Nanobody variants against a Bacillota peptidase A2 domain-containing protein

The target is a peptidase A2 domain-containing protein from Bacillota, possibly a single domain of it.

Target sequence: MKIRLENGLPIVSLRIEYRDKKIELDNVLIDTGSSNTIIDADLAGDVGIEIDPIKGKAKRMYGVGGESELCYEQPVSRLKIDSKILEEFRLQLGITRETYGFDAILGSDYFISQKSIIDYKTYSIK

Starting nanobody, numbered sequentially along the chain: DVQLVESGGGLVQPGGSLRLSCAASESLSRYYFMAWYRQGPGEQRELVAVISSSGSTDYADSVKGRFTISRDNAKNMVYLLMSNLRPEDTAVYYCNRLSARPWGQGTQVTVSS

This is the structural model for those sequences.
Amino acid sequence: MKIRLENGLPIVSLRIEYRDKKIELDNVLIDTGSSNTIIDADLAGDVGIEIDPIKGKAKRMYGVGGESELCYEQPVSRLKIDSKILEEFRLQLGITRETYGFDAILGSDYFISQKSIIDYKTYSIK
Amino acid sequence: DVQLVESGGGLVQPGGSLRLSCAASESLSRYYFMAWYRQGPGEQRELVAVISSSGSTDYADSVKGRFTISRDNAKNMVYLLMSNLRPEDTAVYYCNRLSARPWGQGTQVTVSS
């Protein structure tokens, strides 16, 4: 993935594939300060991500200053992000476009699971 | 922005039933996930039920088996059928898109003998 700096923030573009549907996300924040990856709930719906009543749950996420967001978290059995296949990866569903101006937040859970390197010398994720 | 108006709250005895309604000002078909939340006196708002556009659902453990969420995209309505109500279900109930802000006025449900 190629990193762009926008207002000093590391932004990537992704293609997300779920089943036979594809969506391009152009405004994804890399946030290693977030333990979790969050996708906009309406974008998740566009690729056909469904509610999992067995493994899904509501979570309250706290930001700097103690304010909270109520998100819904669930695993997906198979998710493709660009060329990488993620099995049983847990996603949080939130309203990231209207709240923060991002299509998604790519968190530490992704980078740890994929053993990725964020390279600011080459502006890439390896 | 869609406007959401909750209704159907009221005073009910323990063990009673109510049906809450949520009327949307525009088509719900583009909002894949709709939800009911509630906030009891002195409590934080909590997720009660969620429904997808395809009809898949989930519920808070405290209401499973007693509450049923449904949606009618043609009528732009979301419903919450509440049965076997308990005093601890007393709250203001809110309809919204999943994890969205801002909140509407809600509808008060009071379960008291």

All structures and binding effects here are computed, and none is measured.

Trial 1 is D58→Y, in the binder's CDR2. Predicted binding strength grows greatly. The aspartate lies against target P53 and Y72 and hydrogen-bonds to Y72. The tyrosine stays beside Y72, extends over target G56, K57 and A58, and hydrogen-bonds to the A58 backbone, while binder V50 loses touch with Y72. Reaching this stretch of the target probably helps, as may removing a negative charge near its acidic E50 and D52. This variant becomes the parent.

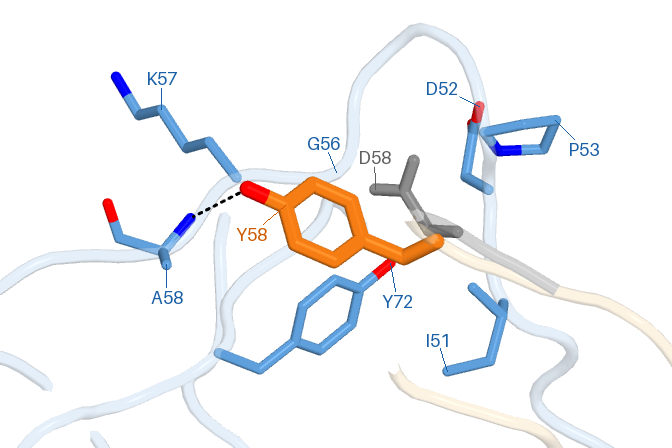
D58→Y near target G56, K57, A58 and Y72, with the old side chain in gray, the new one in orange and target residues in blue. Each close-up shows one of several predicted models, with close polar atoms joined by dashes; the text follows the consensus of the predictions, so the two can differ.

Trial 2, S56→R in CDR2, is worth a look because it impairs predicted binding. The serine nestles against target I51 and hydrogen-bonds to its backbone and to E50. Arginine keeps the backbone bond, but merely rests against E50 and gives up the close fit to I51. Despite the complementary charge, no salt bridge appears, which suggests that this loop prefers a short side chain. The parent stays.

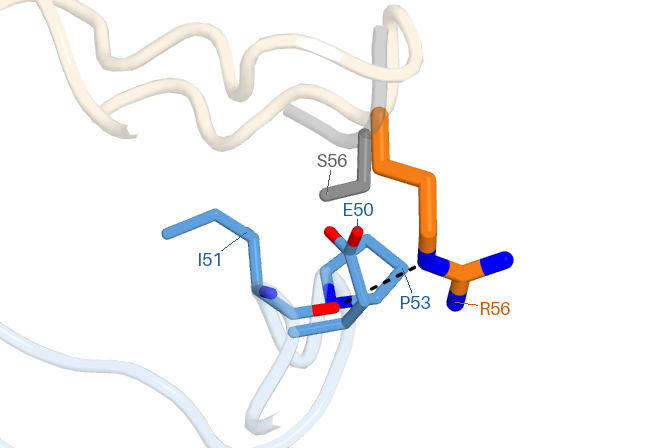
S56→R beside target E50, I51 and P53.

Trial 3 is Y32→K, in CDR1. Taken alone, it is expected to bind more tightly than the parent. The tyrosine sits on G45 of a target helix and hydrogen-bonds to D46. Lysine turns that bond into a salt bridge, lies along D42, G45 and D46, and adds a backbone hydrogen bond with D42. A flexible, positive side chain seems well matched to this acidic helix face. K32 joins Y58 in the parent.

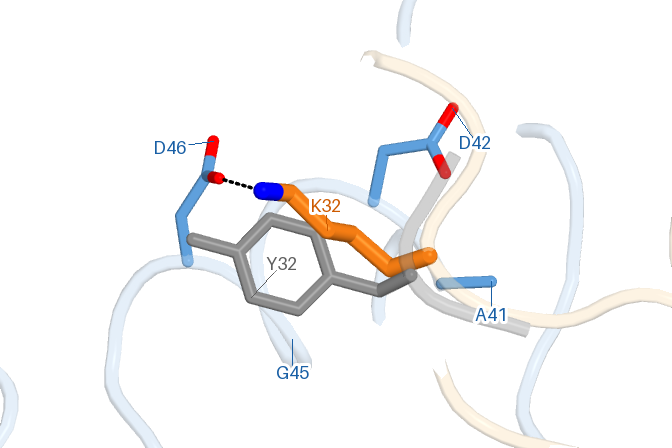
Y32→K with target A41, D42, G45 and D46.

Trial 4 is L98→F, in CDR3. The modelled strength of binding shrinks sharply. Leucine fits against Y72 and L93 on the target's strands. Phenylalanine touches both and also reaches target A41, but neighbouring binder S99 loses its hydrogen bond to the L93 backbone. The ring may be too bulky to fit without displacing the loop. The parent keeps L98.

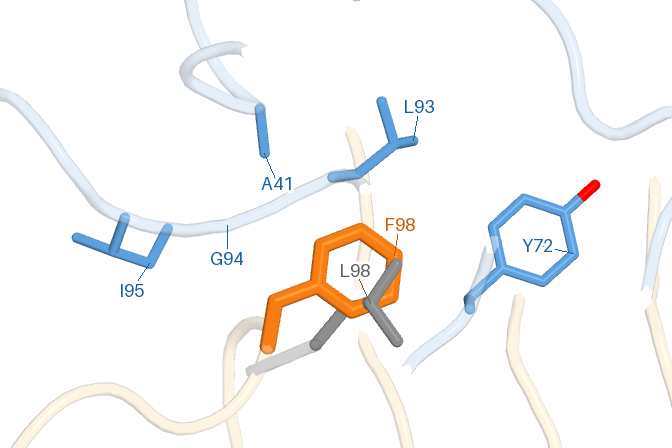
L98→F among target A41, Y72 and L93.

Trial 5, I51→D in the binder's CDR2, weakens predicted binding. Neither side chain makes lasting contact with the target, yet binder K32 loses its backbone hydrogen bond with target D42. The effect is presumably indirect: this isoleucine usually points into a nanobody's core, where a charge could unsettle the nearby loops. The mutation is dropped.

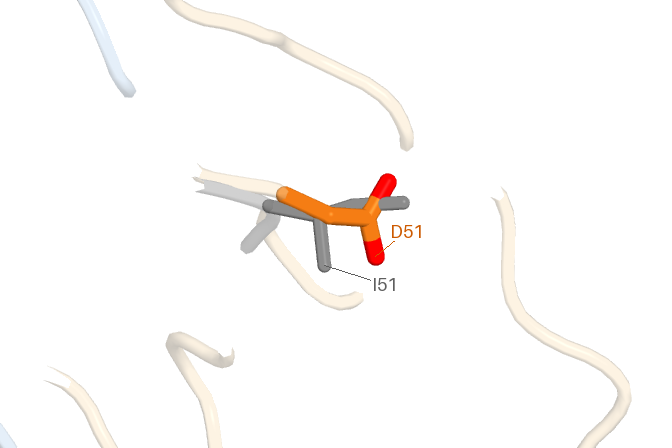
I51→D in the binder, with no target residue close enough to be drawn.

Trial 6 is R97→I, in CDR3. On its own, it is expected to bind far less tightly than the parent. The arginine forms salt bridges with D42 on the target helix and E98 on a target loop. With isoleucine, the complex cannot be modelled reliably, so there are no new contacts to read. A short hydrocarbon cannot pair with these carboxylates, and that probably removes an anchor. R97 stays.

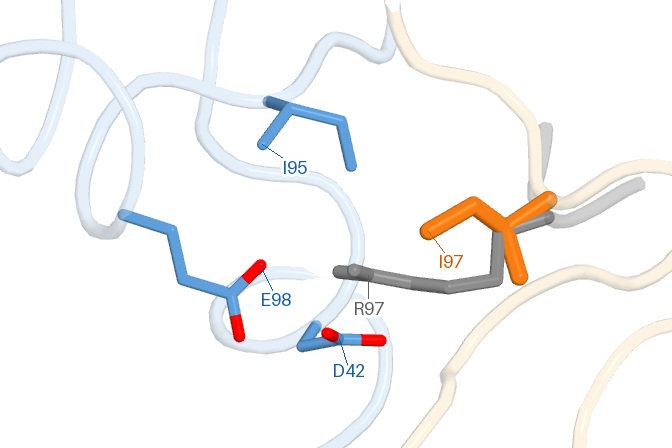
R97→I laid onto the parent's pose, with target D42, I95 and E98.

Trial 7 is R30→S, in CDR1. Computed binding strength declines. Both arginine and serine only graze target D42, so the contacts do not explain the result. One possibility is that a positive charge helps from a distance on this acidic side of the target. The parent is unchanged.

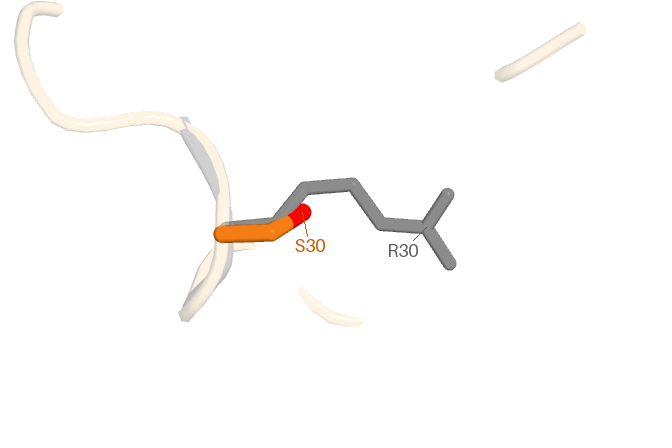
R30→S, with no target residue near enough to be shown.

Trial 8 combines Y58→I and R97→T, and the pair severely impairs predicted binding. Isoleucine retains target Y72 but no longer reaches G56 or K57, and threonine replaces the salt bridges to D42 and E98 with no stable contact. The binder moves on the target, and its K32 loses its hold on D42 and its close fit to D46. Losing R97 may be enough, given trial 6, but the shares cannot be separated. Neither mutation is kept.

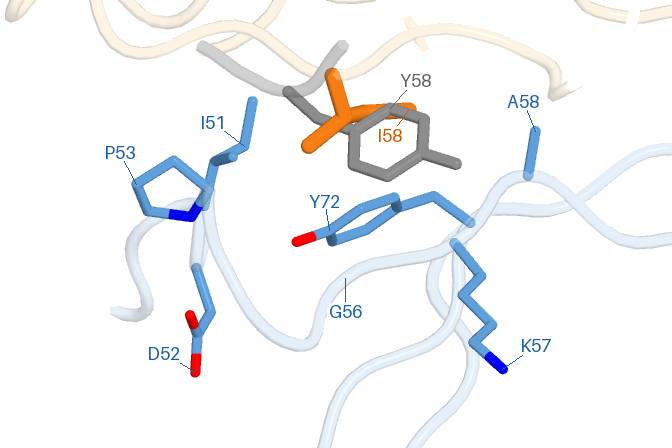
Y58→I with target G56, K57, A58 and Y72.

Trial 9 is R97→M. By itself, this variant is predicted to bind much less tightly than the parent. As with isoleucine, no trustworthy binding arrangement emerges. Methionine has much of arginine's length and flexibility but no charge to offer target D42 and E98, which points to the charged tip as the important feature. The parent keeps its arginine.

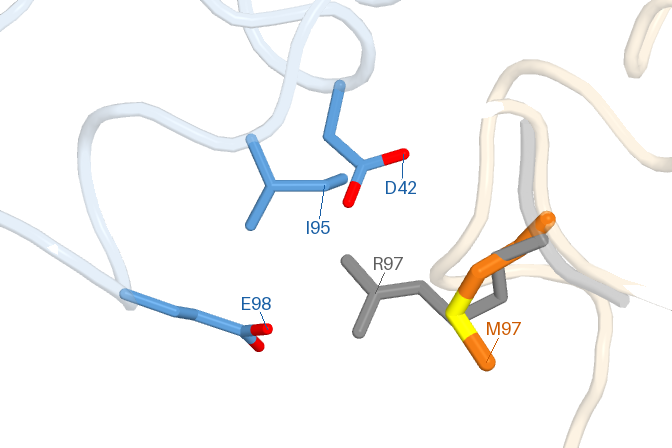
R97→M placed on the parent's pose, near target D42, I95 and E98.

Trial 10 pairs Y31→I in CDR1 with S52→D in CDR2. Predicted binding strength persists at about the parent's level. Y31 only brushes target D42 and E98, and isoleucine makes no regular contact. D52 trades the serine's hydrogen bond with target E50 for a place against target I51 and a bond to its backbone, while binder K32 loosens on the helix. Gains and losses may cancel. The parent stays.

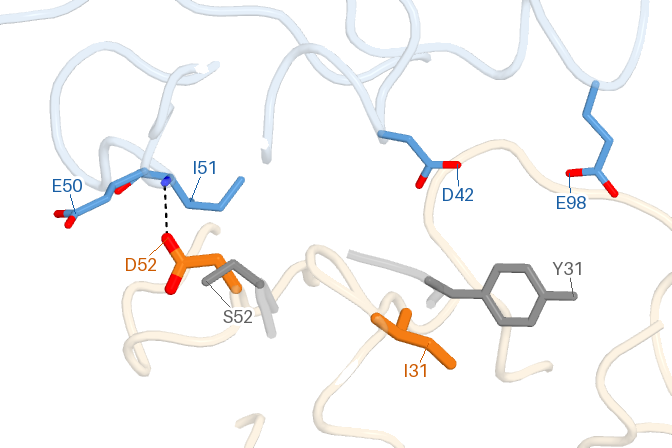
S52→D and Y31→I with target D42, E50, I51 and E98.

Trial 11, Y58→L with L98→W, is worth a look because it greatly impairs modelled binding. L58 holds only target Y72, giving up G56 and K57. W98 spreads over target A41, Y72, L93, G94 and I95 and hydrogen-bonds to the L93 backbone. However, binder S99 loses its own bond there, and binder F33 and L47 lose touch with target G45 and Y72, respectively. This resembles the apparent crowding in trial 4, though L58 may contribute. Both are dropped.

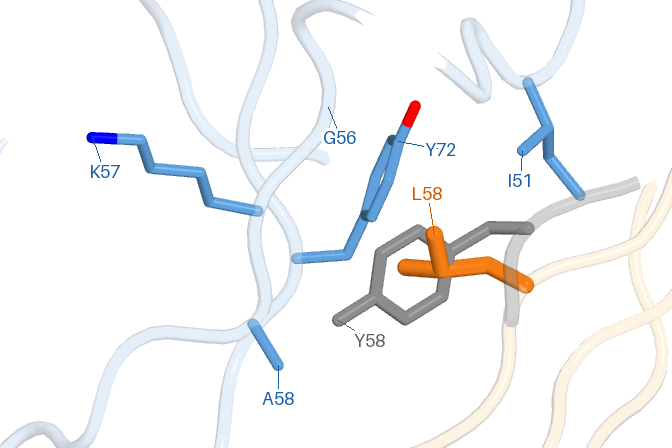
Y58→L near target G56, K57, A58 and Y72.

Trial 12 is S56→N. Taken alone, it is expected to bind less tightly than the parent. Asparagine keeps the hydrogen bond to target E50 but loses both the backbone bond and the packing with target I51. Arginine also loses that packing, so serine's small size may be what lets it sit close to the loop. S56 stays.

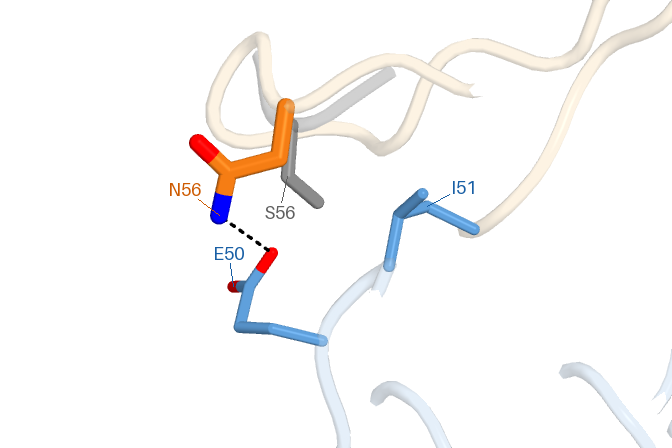
S56→N beside target E50 and I51.

Trial 13 combines F33→M in CDR1 with Y58→N. The predicted strength of binding grows. Methionine keeps target A41 and I51 but releases G45 and L93. Asparagine leaves target K57, lies against P53, G56 and Y72, and hydrogen-bonds to the backbone of D52, P53 and G56. Binder V50 regains Y72, while binder S52 and S54 lose their bonds to E50 and K32 sits less closely on D46. A neutral amide plausibly suits the loop's exposed backbone, but neither mutation is tested alone. Both enter the parent, alongside K32.

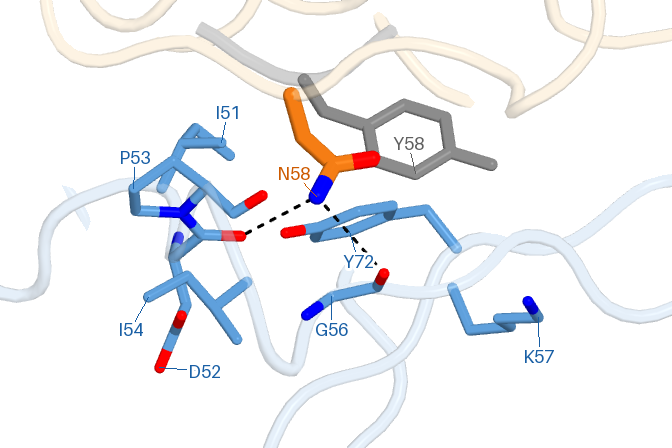
Y58→N with target D52, P53, G56 and Y72.

Trial 14 brings together R97→I and L98→F, and sharply weakens predicted binding. The parent's salt bridges to target D42 and E98 have no counterpart in isoleucine, and the variant cannot be placed on the target with confidence. Each mutation is very damaging alone in the previous parent, and the new background does not rescue the pair. Neither is kept.

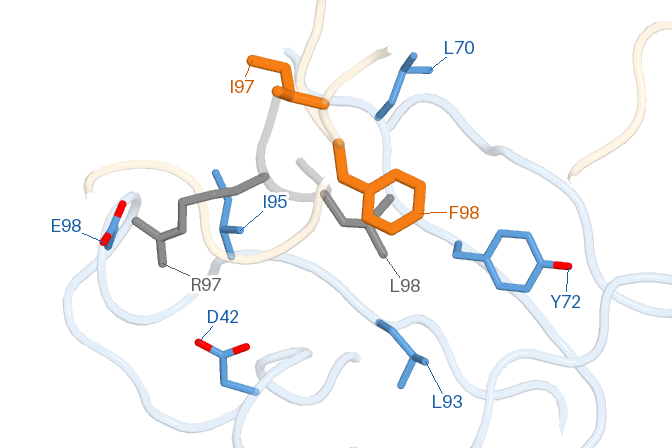
L98→F and R97→I with target D42, Y72, L93 and E98.

Trial 15 is R30→V with K32→H. This variant is expected to bind less tightly than the parent. R30 now forms a salt bridge with target E98, whereas valine only skims D42. Histidine preserves lysine's contacts with target D42 and G45 but reduces the D46 salt bridge to a hydrogen bond. New hydrogen bonds from binder Q44 to target S68, and from S52 and S54 to E50, do not compensate. Lost positive charge is a likely cause, at either position or both. The parent stays.

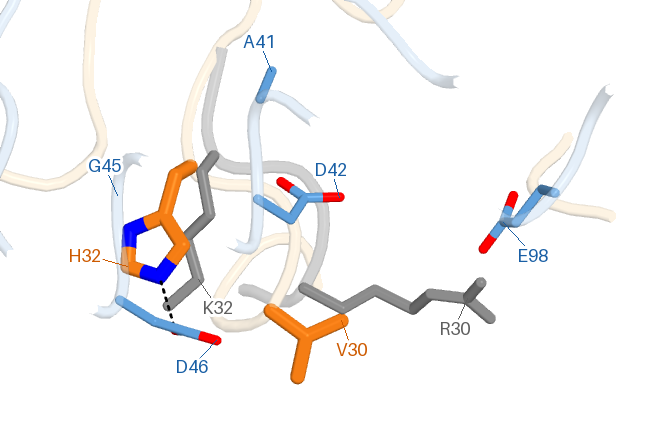
K32→H and R30→V with target D42, G45, D46 and E98.

Trial 16 pairs S56→R with T57→A, both in CDR2. Computed binding strength shrinks. Arginine keeps the bond to the target I51 backbone but swaps packing against I51 for E50 and P53. Position 57 is peripheral with either side chain. Binder S52 gains contacts with E50 and I51, and Q44 with S68, but N58 loses Y72. The result agrees with trial 2, although the alanine's share is unknown. Both are dropped.

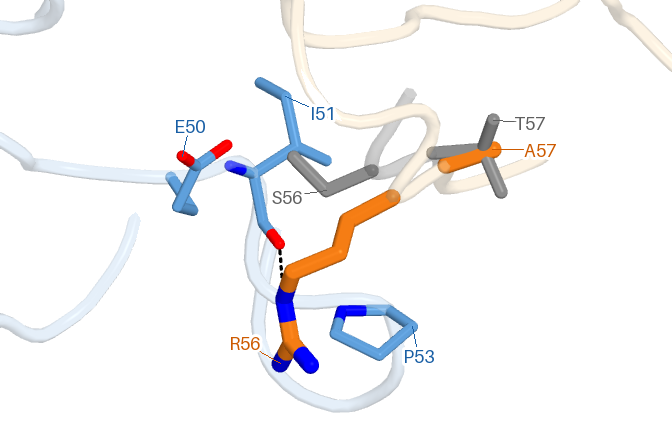
S56→R and T57→A near target E50, I51 and P53.

Trial 17, Y31→F with M33→F, is worth a look because it impairs predicted binding. Position 31 hardly meets target D42 either way. The restored F33 recovers target G45 and L93, and binder S52, S54 and S56 hydrogen-bond to E50, but N58 loses its fit against G56. Methionine may leave N58 freer to settle, though Y31→F prevents a clean comparison. The parent is unchanged.

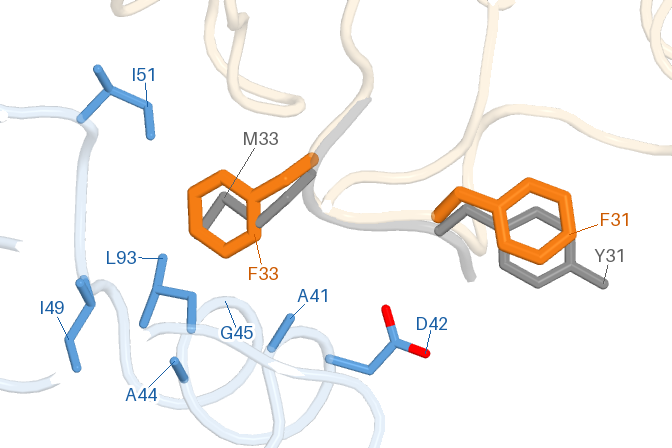
M33→F and Y31→F with target A41, D42, G45, I51 and L93.

Trial 18 combines S52→Y in CDR2 with S99→D in CDR3. The variant is expected to bind far less tightly than the parent. Tyrosine turns a marginal contact into packing against target E50 and a hydrogen bond to the I51 backbone. Aspartate abandons the target L93 backbone for L70 and a salt bridge with R60. The binder settles differently, gaining contacts with target P53 and E50, while its K32, M33 and Y37 lose G45, A41 and L70, respectively. The new interactions apparently cost more than they bring. Neither mutation is kept.

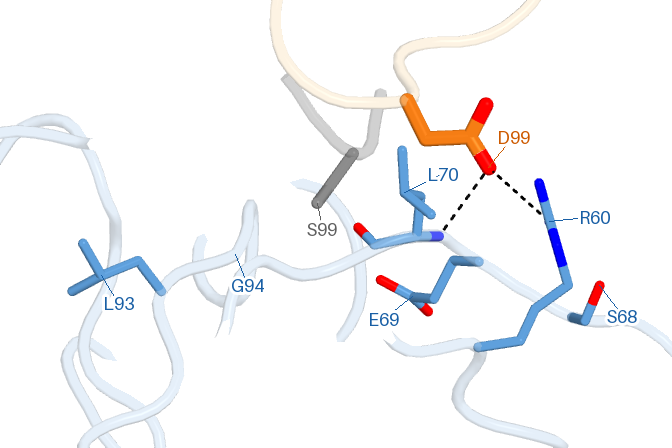
S99→D with target R60, L70 and L93.

Trial 19 is R30→K. The predicted strength of binding remains about the same. Lysine loses the salt bridge to target E98 and only grazes D42, so that bridge seems dispensable. Since the variants with serine or valine here fare worse, positive charge may matter more than a specific pairing. The parent keeps R30.

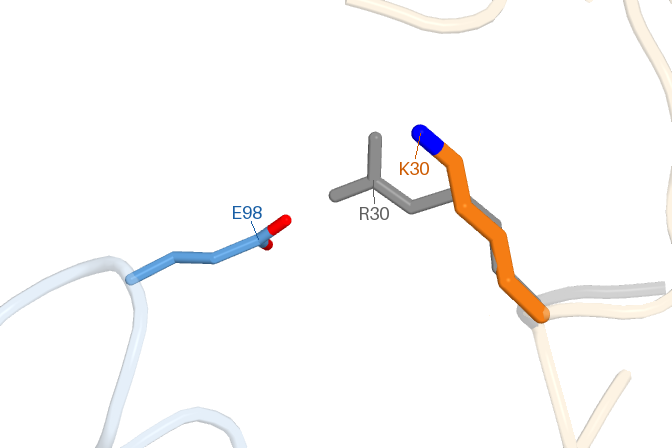
R30→K near target E98.

The best design overall comes from trial 13 and differs from the start by Y32→K, F33→M and D58→N. It is predicted to bind far better than the starting nanobody, with a confidently modelled interface.

Final sequence: DVQLVESGGGLVQPGGSLRLSCAASESLSRYKMMAWYRQGPGEQRELVAVISSSGSTNYADSVKGRFTISRDNAKNMVYLLMSNLRPEDTAVYYCNRLSARPWGQGTQVTVSS

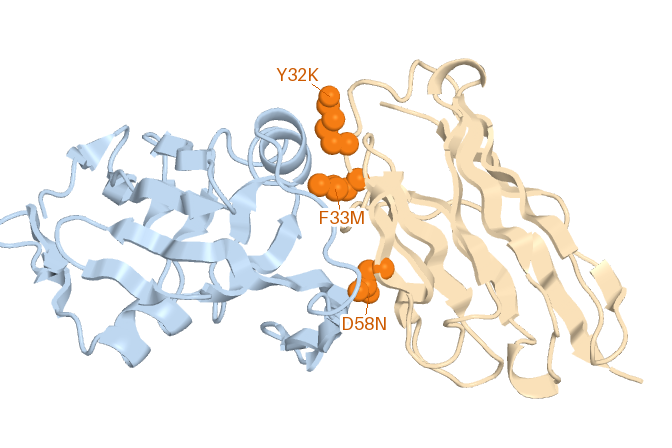
The final complex, with the target in pale blue, the binder in pale orange and side chains that differ from the start as orange spheres.

The predictions favor a binder that brings positive charge to the target's acidic D42, D46 and E98. Binder R97 appears central, as every uncharged replacement tried fares much worse. Lysine suits position 32, facing D46, and either arginine or lysine serves at 30.

On the target's hydrophobic surface, they favor moderately sized side chains: L98 against Y72 and L93, and M33, in company with N58, against A41 and I51. Binder Y37, L47 and V50 also cover target L70, A58, Y72 and I51, though these positions are not varied. Along the target loop from I51 to G56, they favor a small serine at binder position 56 and a neutral hydrogen-bonding residue at 58, either tyrosine or, with M33, asparagine. Binder S99 holds the target L93 backbone.

The predictions argue against removing the charge at binder position 97, aromatic bulk at 98, larger residues at 56 and aspartate at 51. Extra contacts are a poor guide when they come at the expense of those made by neighbouring residues.